Side-chain requirements for a nanobody against the exodeoxyribonuclease VII small subunit

The site posed a problem of mixed chemistry: a largely nonpolar helical surface, bordered by charged side chains and a loop with exposed backbone groups. A binder had to cover the nonpolar area while leaving nearby polar groups with hydrogen-bond partners or access to water. The target was the exodeoxyribonuclease VII small subunit from Oscillospiraceae, and the binder was a 125-residue nanobody. All structures and outcomes below were computed, not measured, and may not reflect real binding.

Target sequence: MRYNMSSELTIEELTAKLKSQLAKLEDNSIPLNEAMEVYREAAITLEQCYDSLDKAKGHLSDINEEIDKLRMKRDEL

Starting nanobody: EVQLVESGGGLVQPGGSLRLSCAASGVTFGNSIMGWFRQAPGKGREFVATHLAFLGVGRTNYADSVKGRFTISRDNAGNSVYLQMNSLRAEDTAVYYCLFITALPGGGGELRPYWGQGTQVTVSS

A model of the two together, with the target as the first chain:
């Protein structure tokens, strides 16, 4: 989805969120319990990044398959 | 499966030193929280030290009772965490447990703790 019209974050938004979370983990002034909660949230954000990239790769693969099928049908004619 | 194997415990005199080791297998070390807790007889488990690593960011935390005497370190190549214990005191006598925490893949951010079986440290004259 080029523009996020739903509650889902874009890859750019997810990356910015992850960078902010990493900055919090580097902040030695936060207590351990808070750092663990930030860690949990960052793990979710990272998984969302990978899911977004996997969907993009799958879509590109599907497009390539359809192009190859059209080329094969044209060559049969 | 996750497996944690502690070693390095023993009997030591006050003021002495010990180094605890915890070797982890069945896990990827890079994004994890590792640490040490301890339990004296008749008491609950007490936080000692943690090393948190996530995407190249690392941080350590220590209980106030061990700051300046204990040092946690991590060897990602060897999948191990260490606790260097110096200036040991009688009150440090406990079973020391290695802790490994990671987020489960596809688990919605659920953190899963794994505990070792423990290694006994006894500080006595």
């Amino acid at each position: 989805m080029r523009y996020n019209m739903s509650s889902e974050l874009t890859i750019e938004e997810l990356t910015a969120k992850l960078k902010s979370q990493l900055a919090k983990l580097e902040d030695n002034s936060i207590p351990l319990n808070e750092a663990m909660e930030v860690y949990r949230e960052a793990a979710i954000t990272l998984e969302q990044c990978y899911d977004s990239l996997d969907k993009a790769k799958g879509h590109l693969s599907d497009i390539n398959e359809e192009i190859d099928k059209l080329r094969m049908k044209r060559d049969e004619l | 499966e996750v497996q944690l194997v502690e070693s390095g415990g023993g009997l030591v005199q006050p003021g002495g030193s010990l180094r605890l080791s915890c070797a982890a297998s069945g896990v990827t070390f890079g994004n994890s929280i590792m640490g040490w807790f301890r339990q004296a007889p008749g008491k609950g488990r007490e936080f000692v030290a943690t090393h948190l690593a996530f995407l190249g960011v690392g941080r350590t935390n220590y209980a106030d009772s061990v700051k300046g005497r204990f040092t946690i370190s991590r060897d990602n190549a060897g999948n191990s965490v260490y606790l260097q214990m110096n200036s040991l005191r009688a009150e440090d006598t406990a079973v020391y447990y290695c802790l490994f925490i990671t987020a489960l893949p596809g688990g919605g951010g659920e953190l899963r703790p794994y505990w070792g079986q423990g290694t006994q440290v006894t500080v006595s004259s």

Residues are numbered sequentially along each chain, not by an antibody scheme. Each variant was made from the working design, the best obtained up to that point, and compared with it. All substitutions were in the binder, mostly in its complementarity-determining regions (CDRs).

Variant 1. Thr50→Val and Arg59→Tyr were made in CDR2. Thr50 had grazed the target's Leu32, while Arg59 had lain against Leu25 and Ala35 and hydrogen-bonded to the backbone of Leu25, Asp27 and Ile30. The pair appeared favorable to predicted binding and was carried forward. Val50 packed against Leu32. Tyr59 contacted the target's Asn28, Ile30, Leu32 and Ala35 and bonded to the backbone of Ile30 and Leu32, while binder Gly58 and Thr60 gained hydrogen bonds to Asn28. Closer engagement of the loop probably helped, although neither substitution was tested alone.

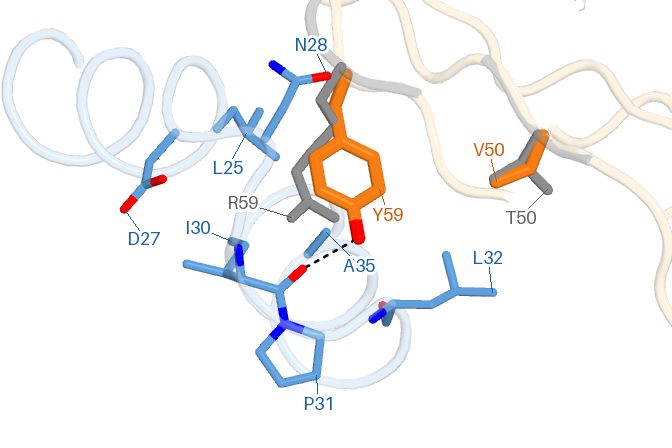
Arg59→Tyr and Thr50→Val near target Asn28, Ile30, Leu32 and Ala35, with the old binder laid onto the new pose; old side chains are gray, new ones orange and target residues blue. Here and below, any dashes link polar atoms that lie close in one sampled model; only those that persist from model to model count as bonds in the text.

Variant 2. Val57→Ser in CDR2 was combined with Gly106→Asn in CDR3. Val57 had rested on the target's Leu22, Leu25 and Glu26, and the Gly106 backbone had bonded to Glu47. The variant was predicted to bind far less tightly than the working design. It could not be placed reliably on the target, so its contacts were unknown. Losing nonpolar cover over the leucines was one plausible cause.

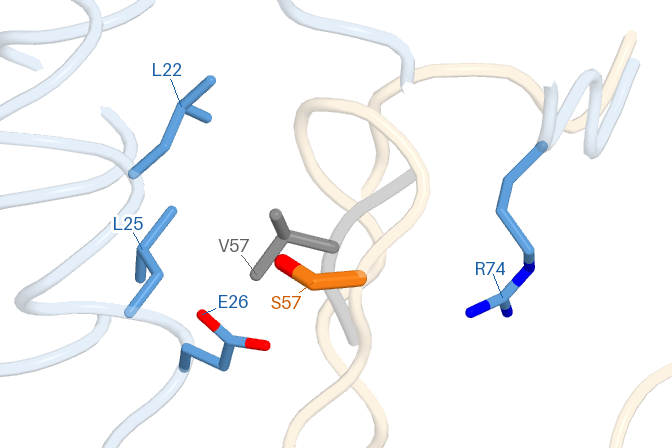
Val57→Ser near target Leu22, Leu25 and Glu26, with the variant laid onto the earlier design's pose.

Variant 3. Gly30→Ser altered a CDR1 residue without persistent target contact, and Gly106→Ala altered the residue whose backbone bonded to the target's Glu47. Here the substitutions kept predicted binding steady and were not retained. Ser30 found no partner, Ala106 preserved the backbone bond, and binder Ser32 lost its bond to the target's Tyr39. Neither new side chain seemed to add useful contact.

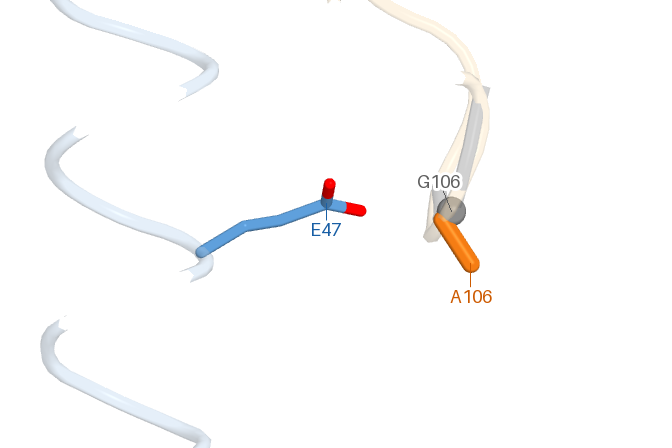
Gly106→Ala beside target Glu47.

Variant 4. Ile33→Val shortened a CDR1 side chain lying on the target's Met36 and Tyr39, and Gly106→Ala was again made beside Glu47. The pair was judged neutral for predicted binding and was set aside. Both positions kept their contacts, suggesting that valine was large enough at position 33. New interactions of binder Ile101 with Met36 and Gly107 with Glu47 brought no evident advantage.

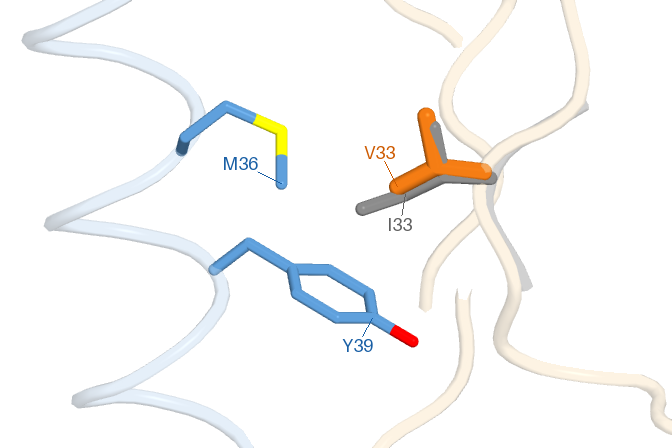
Ile33→Val beside target Met36 and Tyr39.

Variant 5. Gly56→Ser and Val57→Asp changed adjacent CDR2 residues. Gly56 had no regular partner, whereas Val57 had covered the target's Leu22, Leu25 and Glu26. Predicted binding worsened greatly. No dependable pose emerged. A carboxylate would be poorly suited to a spot flanked by leucines and a glutamate, although losing the backbone flexibility of Gly56 could also have mattered.

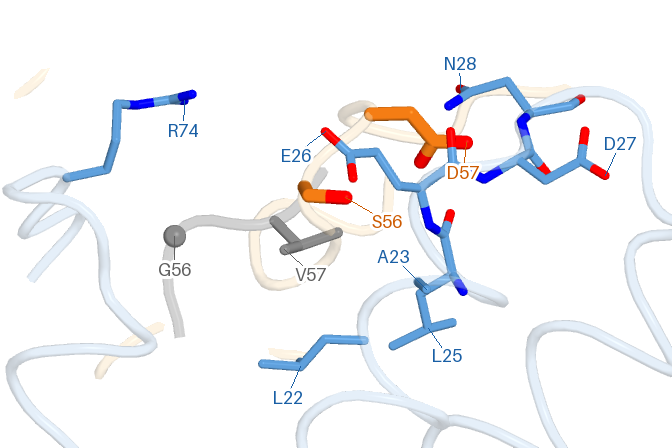
Val57→Asp and Gly56→Ser near target Leu22, Leu25 and Glu26, with the variant laid onto the earlier design's pose.

Variant 6. Gly58→Ser in CDR2 was paired with Pro113→Lys in CDR3. The Gly58 backbone had bonded to the target's Asn28, and Pro113 had made no lasting contact. In the model, the pair seemed favorable to binding, and it entered the working design. Ser58 kept the same bond, Lys113 did not engage the target, and binder Ser32 lost its bond to Tyr39. These contacts did not explain the gain.

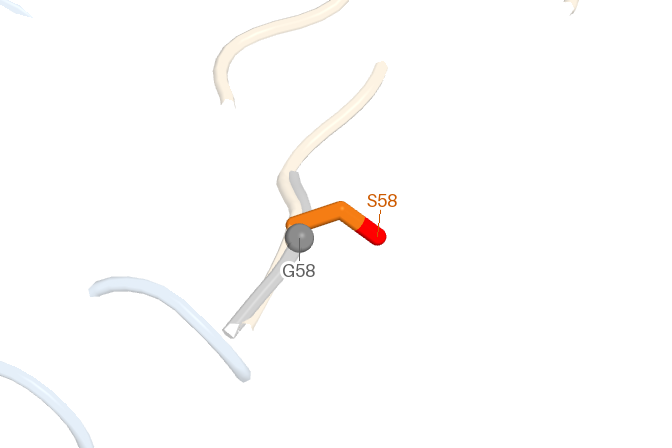
Gly58→Ser, with no target residue close enough to be drawn.

Variant 7. Tyr59→Arg was combined with Ala103→Gly in CDR3. Tyr59 had spanned the target's Asn28, Ile30, Leu32 and Ala35, while Ala103 had brushed Tyr39 and Ala43. This variant was expected to bind less tightly than the working design. Arg59 bonded to the backbone of Asp27 and Ile30 but packed only against Ala35. Binder Thr60 lost its bonds to Asn28, and Gly103 made no stable contact. Either substitution might have been responsible.

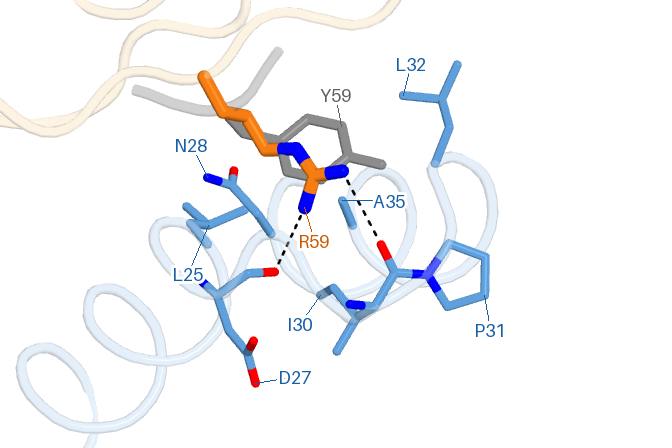
Tyr59→Arg near target Asp27, Ile30, Leu32 and Ala35.

Variant 8. Phe54→Leu in CDR2 accompanied Tyr59→Arg at the target loop. Phe54 had reached the target's Leu22, Leu25, Tyr39, Ala42, Ala43 and Leu46. Here the substitutions lowered predicted binding. Leu54 retained only Leu22 and Tyr39, and Arg59 did not reproduce the tyrosine's packing on Ile30 and Leu32. Leucine probably filled the broad nonpolar patch less well than the ring, but its effect was not isolated.

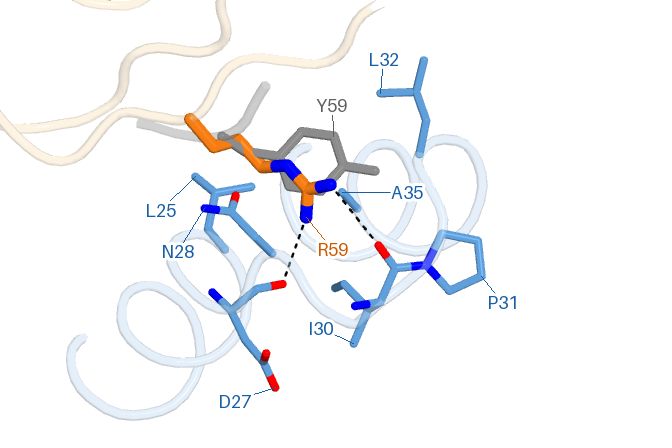
Tyr59→Arg near target Leu25, Asp27, Ile30 and Ala35.

Variant 9. Tyr59→Arg again replaced the ring lying on the target loop, now with Ala103→Ser at the residue skimming the target's Tyr39 and Ala43. The combination was rated neutral for predicted binding and was not adopted. Arg59 made the same contacts as in variant 7, and Ser103 lightly touched Ala43. Binder Ser32 and Ala53 gained backbone bonds to Tyr39, though both had also appeared in variant 8. Arginine was therefore tolerable in some settings, for reasons the contacts left unclear.

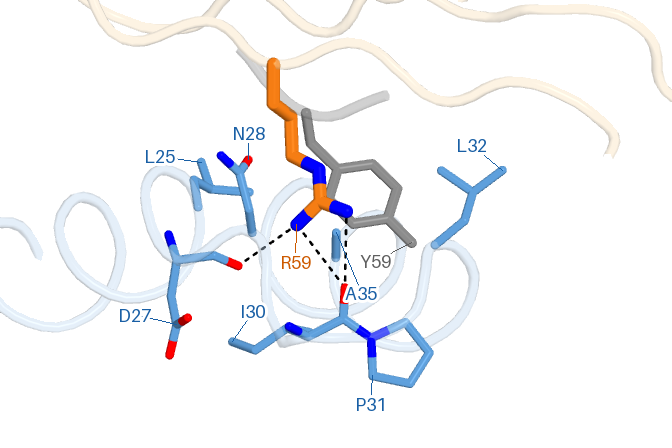
Tyr59→Arg near target Asp27, Asn28, Ile30 and Ala35.

Variant 10. Ile33→Val and Gly106→Ala were tested again, now alongside Ser58 and Lys113. Ile33 had lain on the target's Met36 and Tyr39, and Gly106 had only just reached Glu47. Predicted binding improved, and both substitutions were carried forward. Val33 kept its partners, while Ala106 packed against Ala43, Ile44 and Glu47. Binder Ala103 settled on Tyr39, Leu104 met Ala43, and Gly107 bonded to Glu47. CDR3 apparently sat more closely on the helix, and the contrast with variant 4 suggested that the benefit depended on the surrounding sequence.

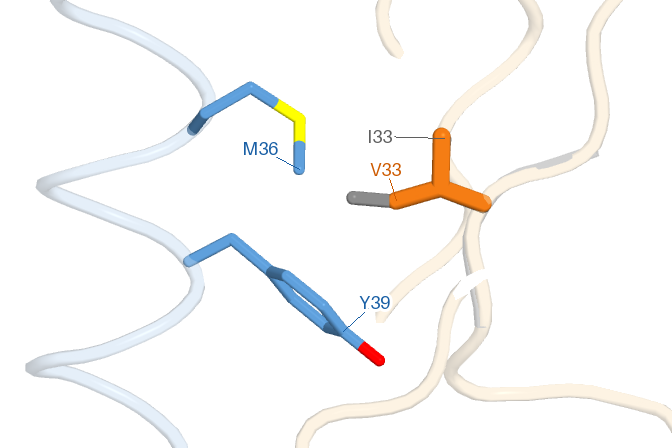
Ile33→Val beside target Met36 and Tyr39.

Variant 11. Tyr59→Ile replaced the ring that packed on the target loop and bonded to its backbone, and Leu104→Asp replaced a CDR3 contact with the target's Ala43. The pair appeared strongly unfavorable to predicted binding. Ile59 packed only on Leu25, Asp104 had no consistent partner, and binder Ser58 and Thr60 lost their backbone bonds to Asn28. Isoleucine has no side-chain hydrogen-bond donor, and aspartate is a poor match for a methyl group, so both may have contributed.

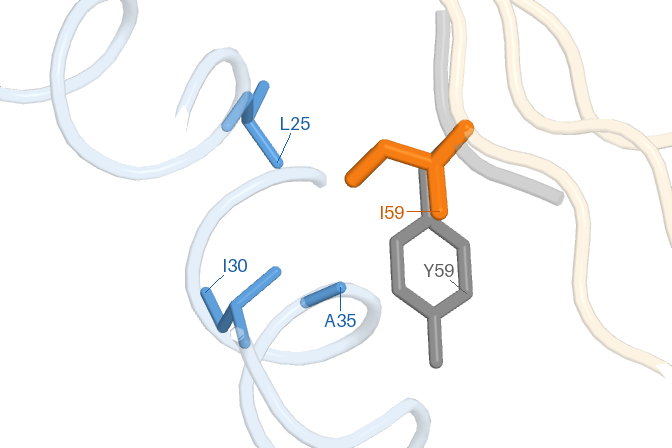
Tyr59→Ile near target Leu25, Ile30 and Ala35, with the old binder laid onto the new pose.

Variant 12. Tyr59→Lys and Leu104→Ile altered the same contacts with the target's loop and Ala43. The variant was predicted to bind much less tightly than the working design. Lys59 kept contact with Ile30 and Ala35, including a bond to the Ile30 backbone, but lost Leu32. Ile104 only grazed Ala43 and Leu46, and the bonds from binder Ser58 and Thr60 to Asn28 disappeared. A flexible amine seemed an inadequate substitute for the phenol, although Ile104 may have shared the cost.

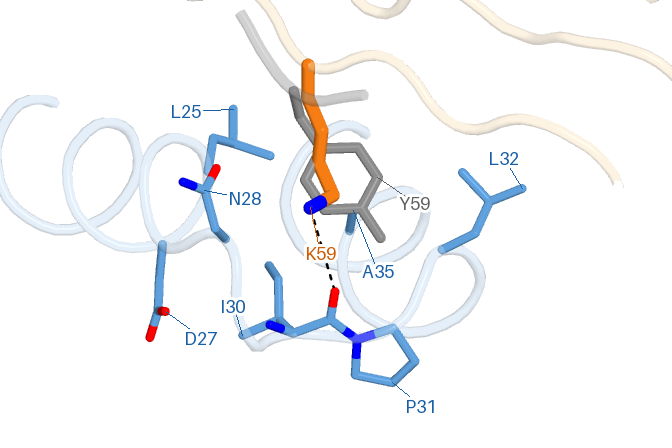
Tyr59→Lys near target Asn28, Ile30, Leu32 and Ala35.

Variant 13. Tyr59→Leu, at the target loop, was paired with Leu104→Ile, at the target's Ala43. Here the substitutions lowered predicted binding, though less severely than in variant 12. Leu59 made only glancing contact with Leu25, Ile30 and Ala35, and Ile104 had no persistent contact. Because both variants carried Ile104, leucine appeared less costly than lysine at position 59, but it supplied neither the packing nor the hydrogen bonds of tyrosine.

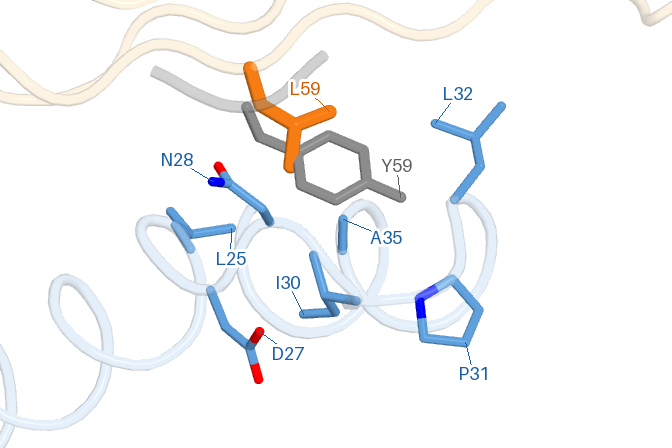
Tyr59→Leu near target Leu25, Ile30 and Ala35.

Variant 14. Val57→Thr was combined with Thr102→Asn in CDR3. Val57 had packed on the target's Leu22 and Glu26, and Thr102 had brushed Tyr39. The pair was judged a large loss for predicted binding. Thr57 contacted Leu25 and Glu26 but not Leu22, while Asn102 remained marginal. Binder Ser58 and Thr60 lost bonds to Asn28, and Ile101 lost Met36. Threonine resembles valine in shape, so the result, with variants 2 and 5, suggested that polarity was unwelcome at position 57. Each of those variants, however, carried a second substitution.

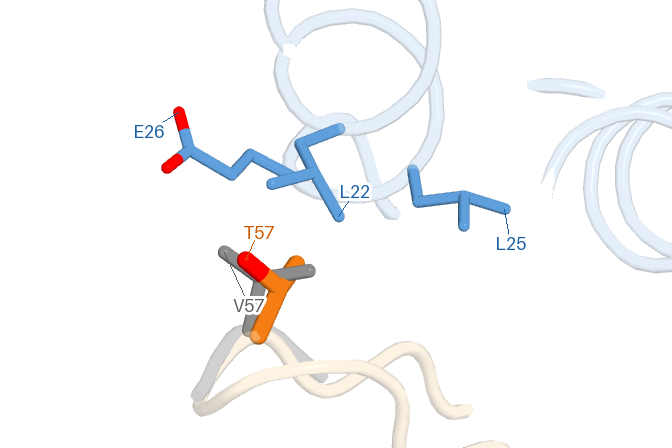
Val57→Thr near target Leu22, Leu25 and Glu26.

Variant 15. Ser58→Thr enlarged the residue whose backbone bonded to the target's Asn28, and Ala106→His enlarged the one lying against Ala43, Ile44 and Glu47. Predicted binding held steady, and the working design was kept. Thr58 preserved its bond, and His106 exchanged the packing for a backbone bond to Glu47. Binder Ala103 lost Tyr39, while Leu52 gained Ala35 and Val57 gained Leu25. The gains and losses may have balanced.

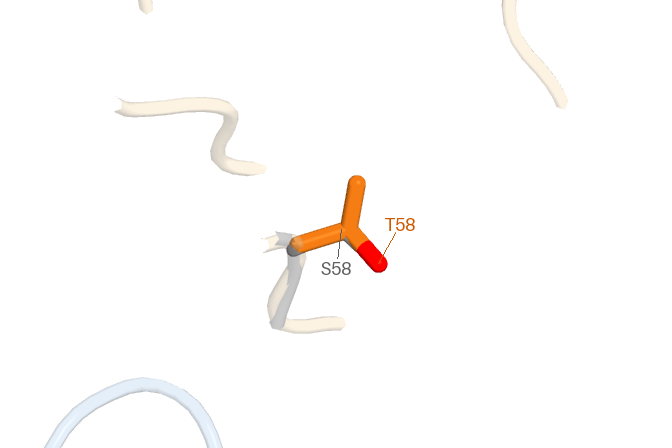
Ser58→Thr, with no target residue near enough to be shown.

Variant 16. Leu104→Phe and Leu111→Phe placed aromatic rings in CDR3. Leu104 had contacted the target's Ala43, and Leu111 had lain on Tyr39 and Arg40. The pair seemed highly unfavorable to predicted binding. Phe111 kept those partners and added Ala43, but Phe104 made no stable contact. Binder Ile101 lost Met36, Ala103 stopped packing on Tyr39, and Gly107 lost Glu47. The extra bulk probably disturbed the seating of CDR3.

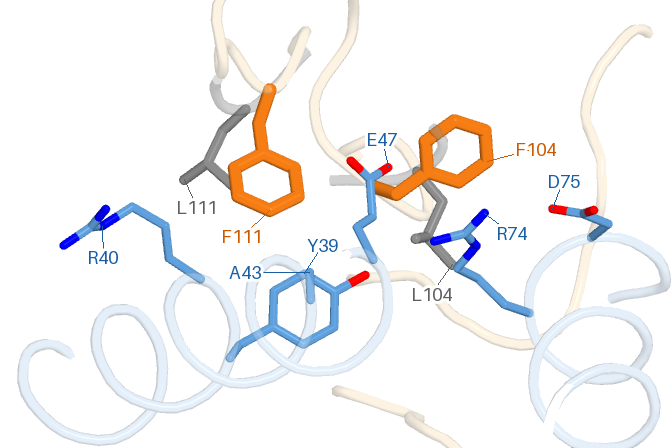
Leu111→Phe and Leu104→Phe near target Tyr39, Arg40, Ala43 and Glu47, with the old binder laid onto the new pose.

Variant 17. Ala103→Asp and Gly107→Arg introduced charges into CDR3. Ala103 had packed on and bonded to the target's Tyr39, and the Gly107 backbone had bonded to Glu47. The variant was expected to bind about as tightly as the working design and was not retained. Asp103 skimmed Tyr39, Ala43 and Leu46, and Arg107 formed no lasting contact, even with Glu47. New packing of binder Phe54 on Leu18 and Val57 on Leu25 may have offset the losses.

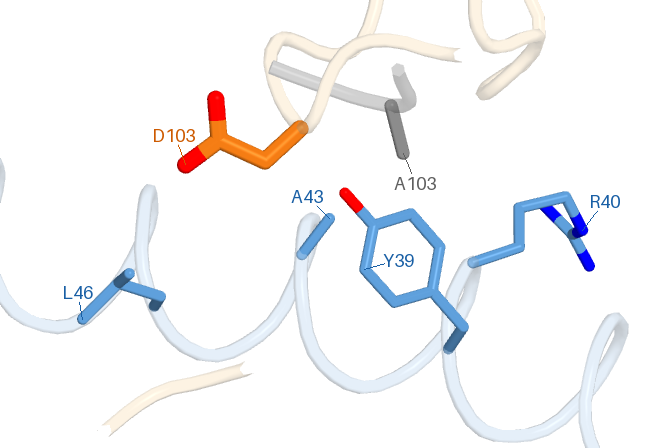
Ala103→Asp near target Tyr39, Ala43 and Leu46.

The best design overall was variant 10, which carried Ile33→Val, Thr50→Val, Gly58→Ser, Arg59→Tyr, Gly106→Ala and Pro113→Lys. Its interface was modelled with confidence, and it was predicted to bind far better than the starting nanobody.

Final sequence: EVQLVESGGGLVQPGGSLRLSCAASGVTFGNSVMGWFRQAPGKGREFVAVHLAFLGVSYTNYADSVKGRFTISRDNAGNSVYLQMNSLRAEDTAVYYCLFITALPAGGGELRKYWGQGTQVTVSS

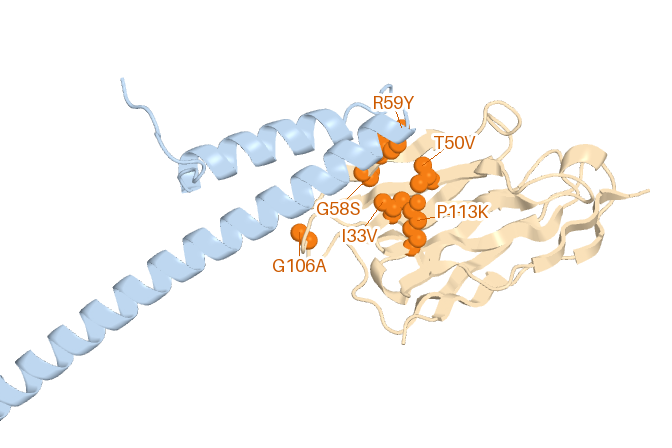
The final complex, with the target pale blue, the binder pale orange and the side chains that differ from the start as orange spheres.

The predictions favored a nonpolar CDR2 over the target's helices, with an aromatic ring at binder position 54 spanning Leu22, Leu25, Tyr39, Ala42, Ala43 and Leu46, flanked by aliphatic Leu52, Leu55 and Val57. At the target loop they favored tyrosine at position 59, which combined packing with hydrogen bonds to the backbone, although arginine was tolerated once. Binder Phe47 and Val50 covered the target's Leu32, and Ser58 and Thr60 bonded to Asn28.

Toward the target's Met36, Tyr39, Arg40 and Ala43, the predictions favored modest aliphatic side chains: binder Val33, Ile101, Ala103, Leu104, Ala106 and Leu111. Backbone bonds from binder Asn31 and Ala103 to Tyr39, and from Gly107 to Glu47, completed the interface. The features to avoid, all inferred from paired substitutions, were a polar residue at position 57, a smaller side chain at 54, an aliphatic residue or lysine at 59, replacement of Leu104, and aromatic bulk at 104 and 111 together.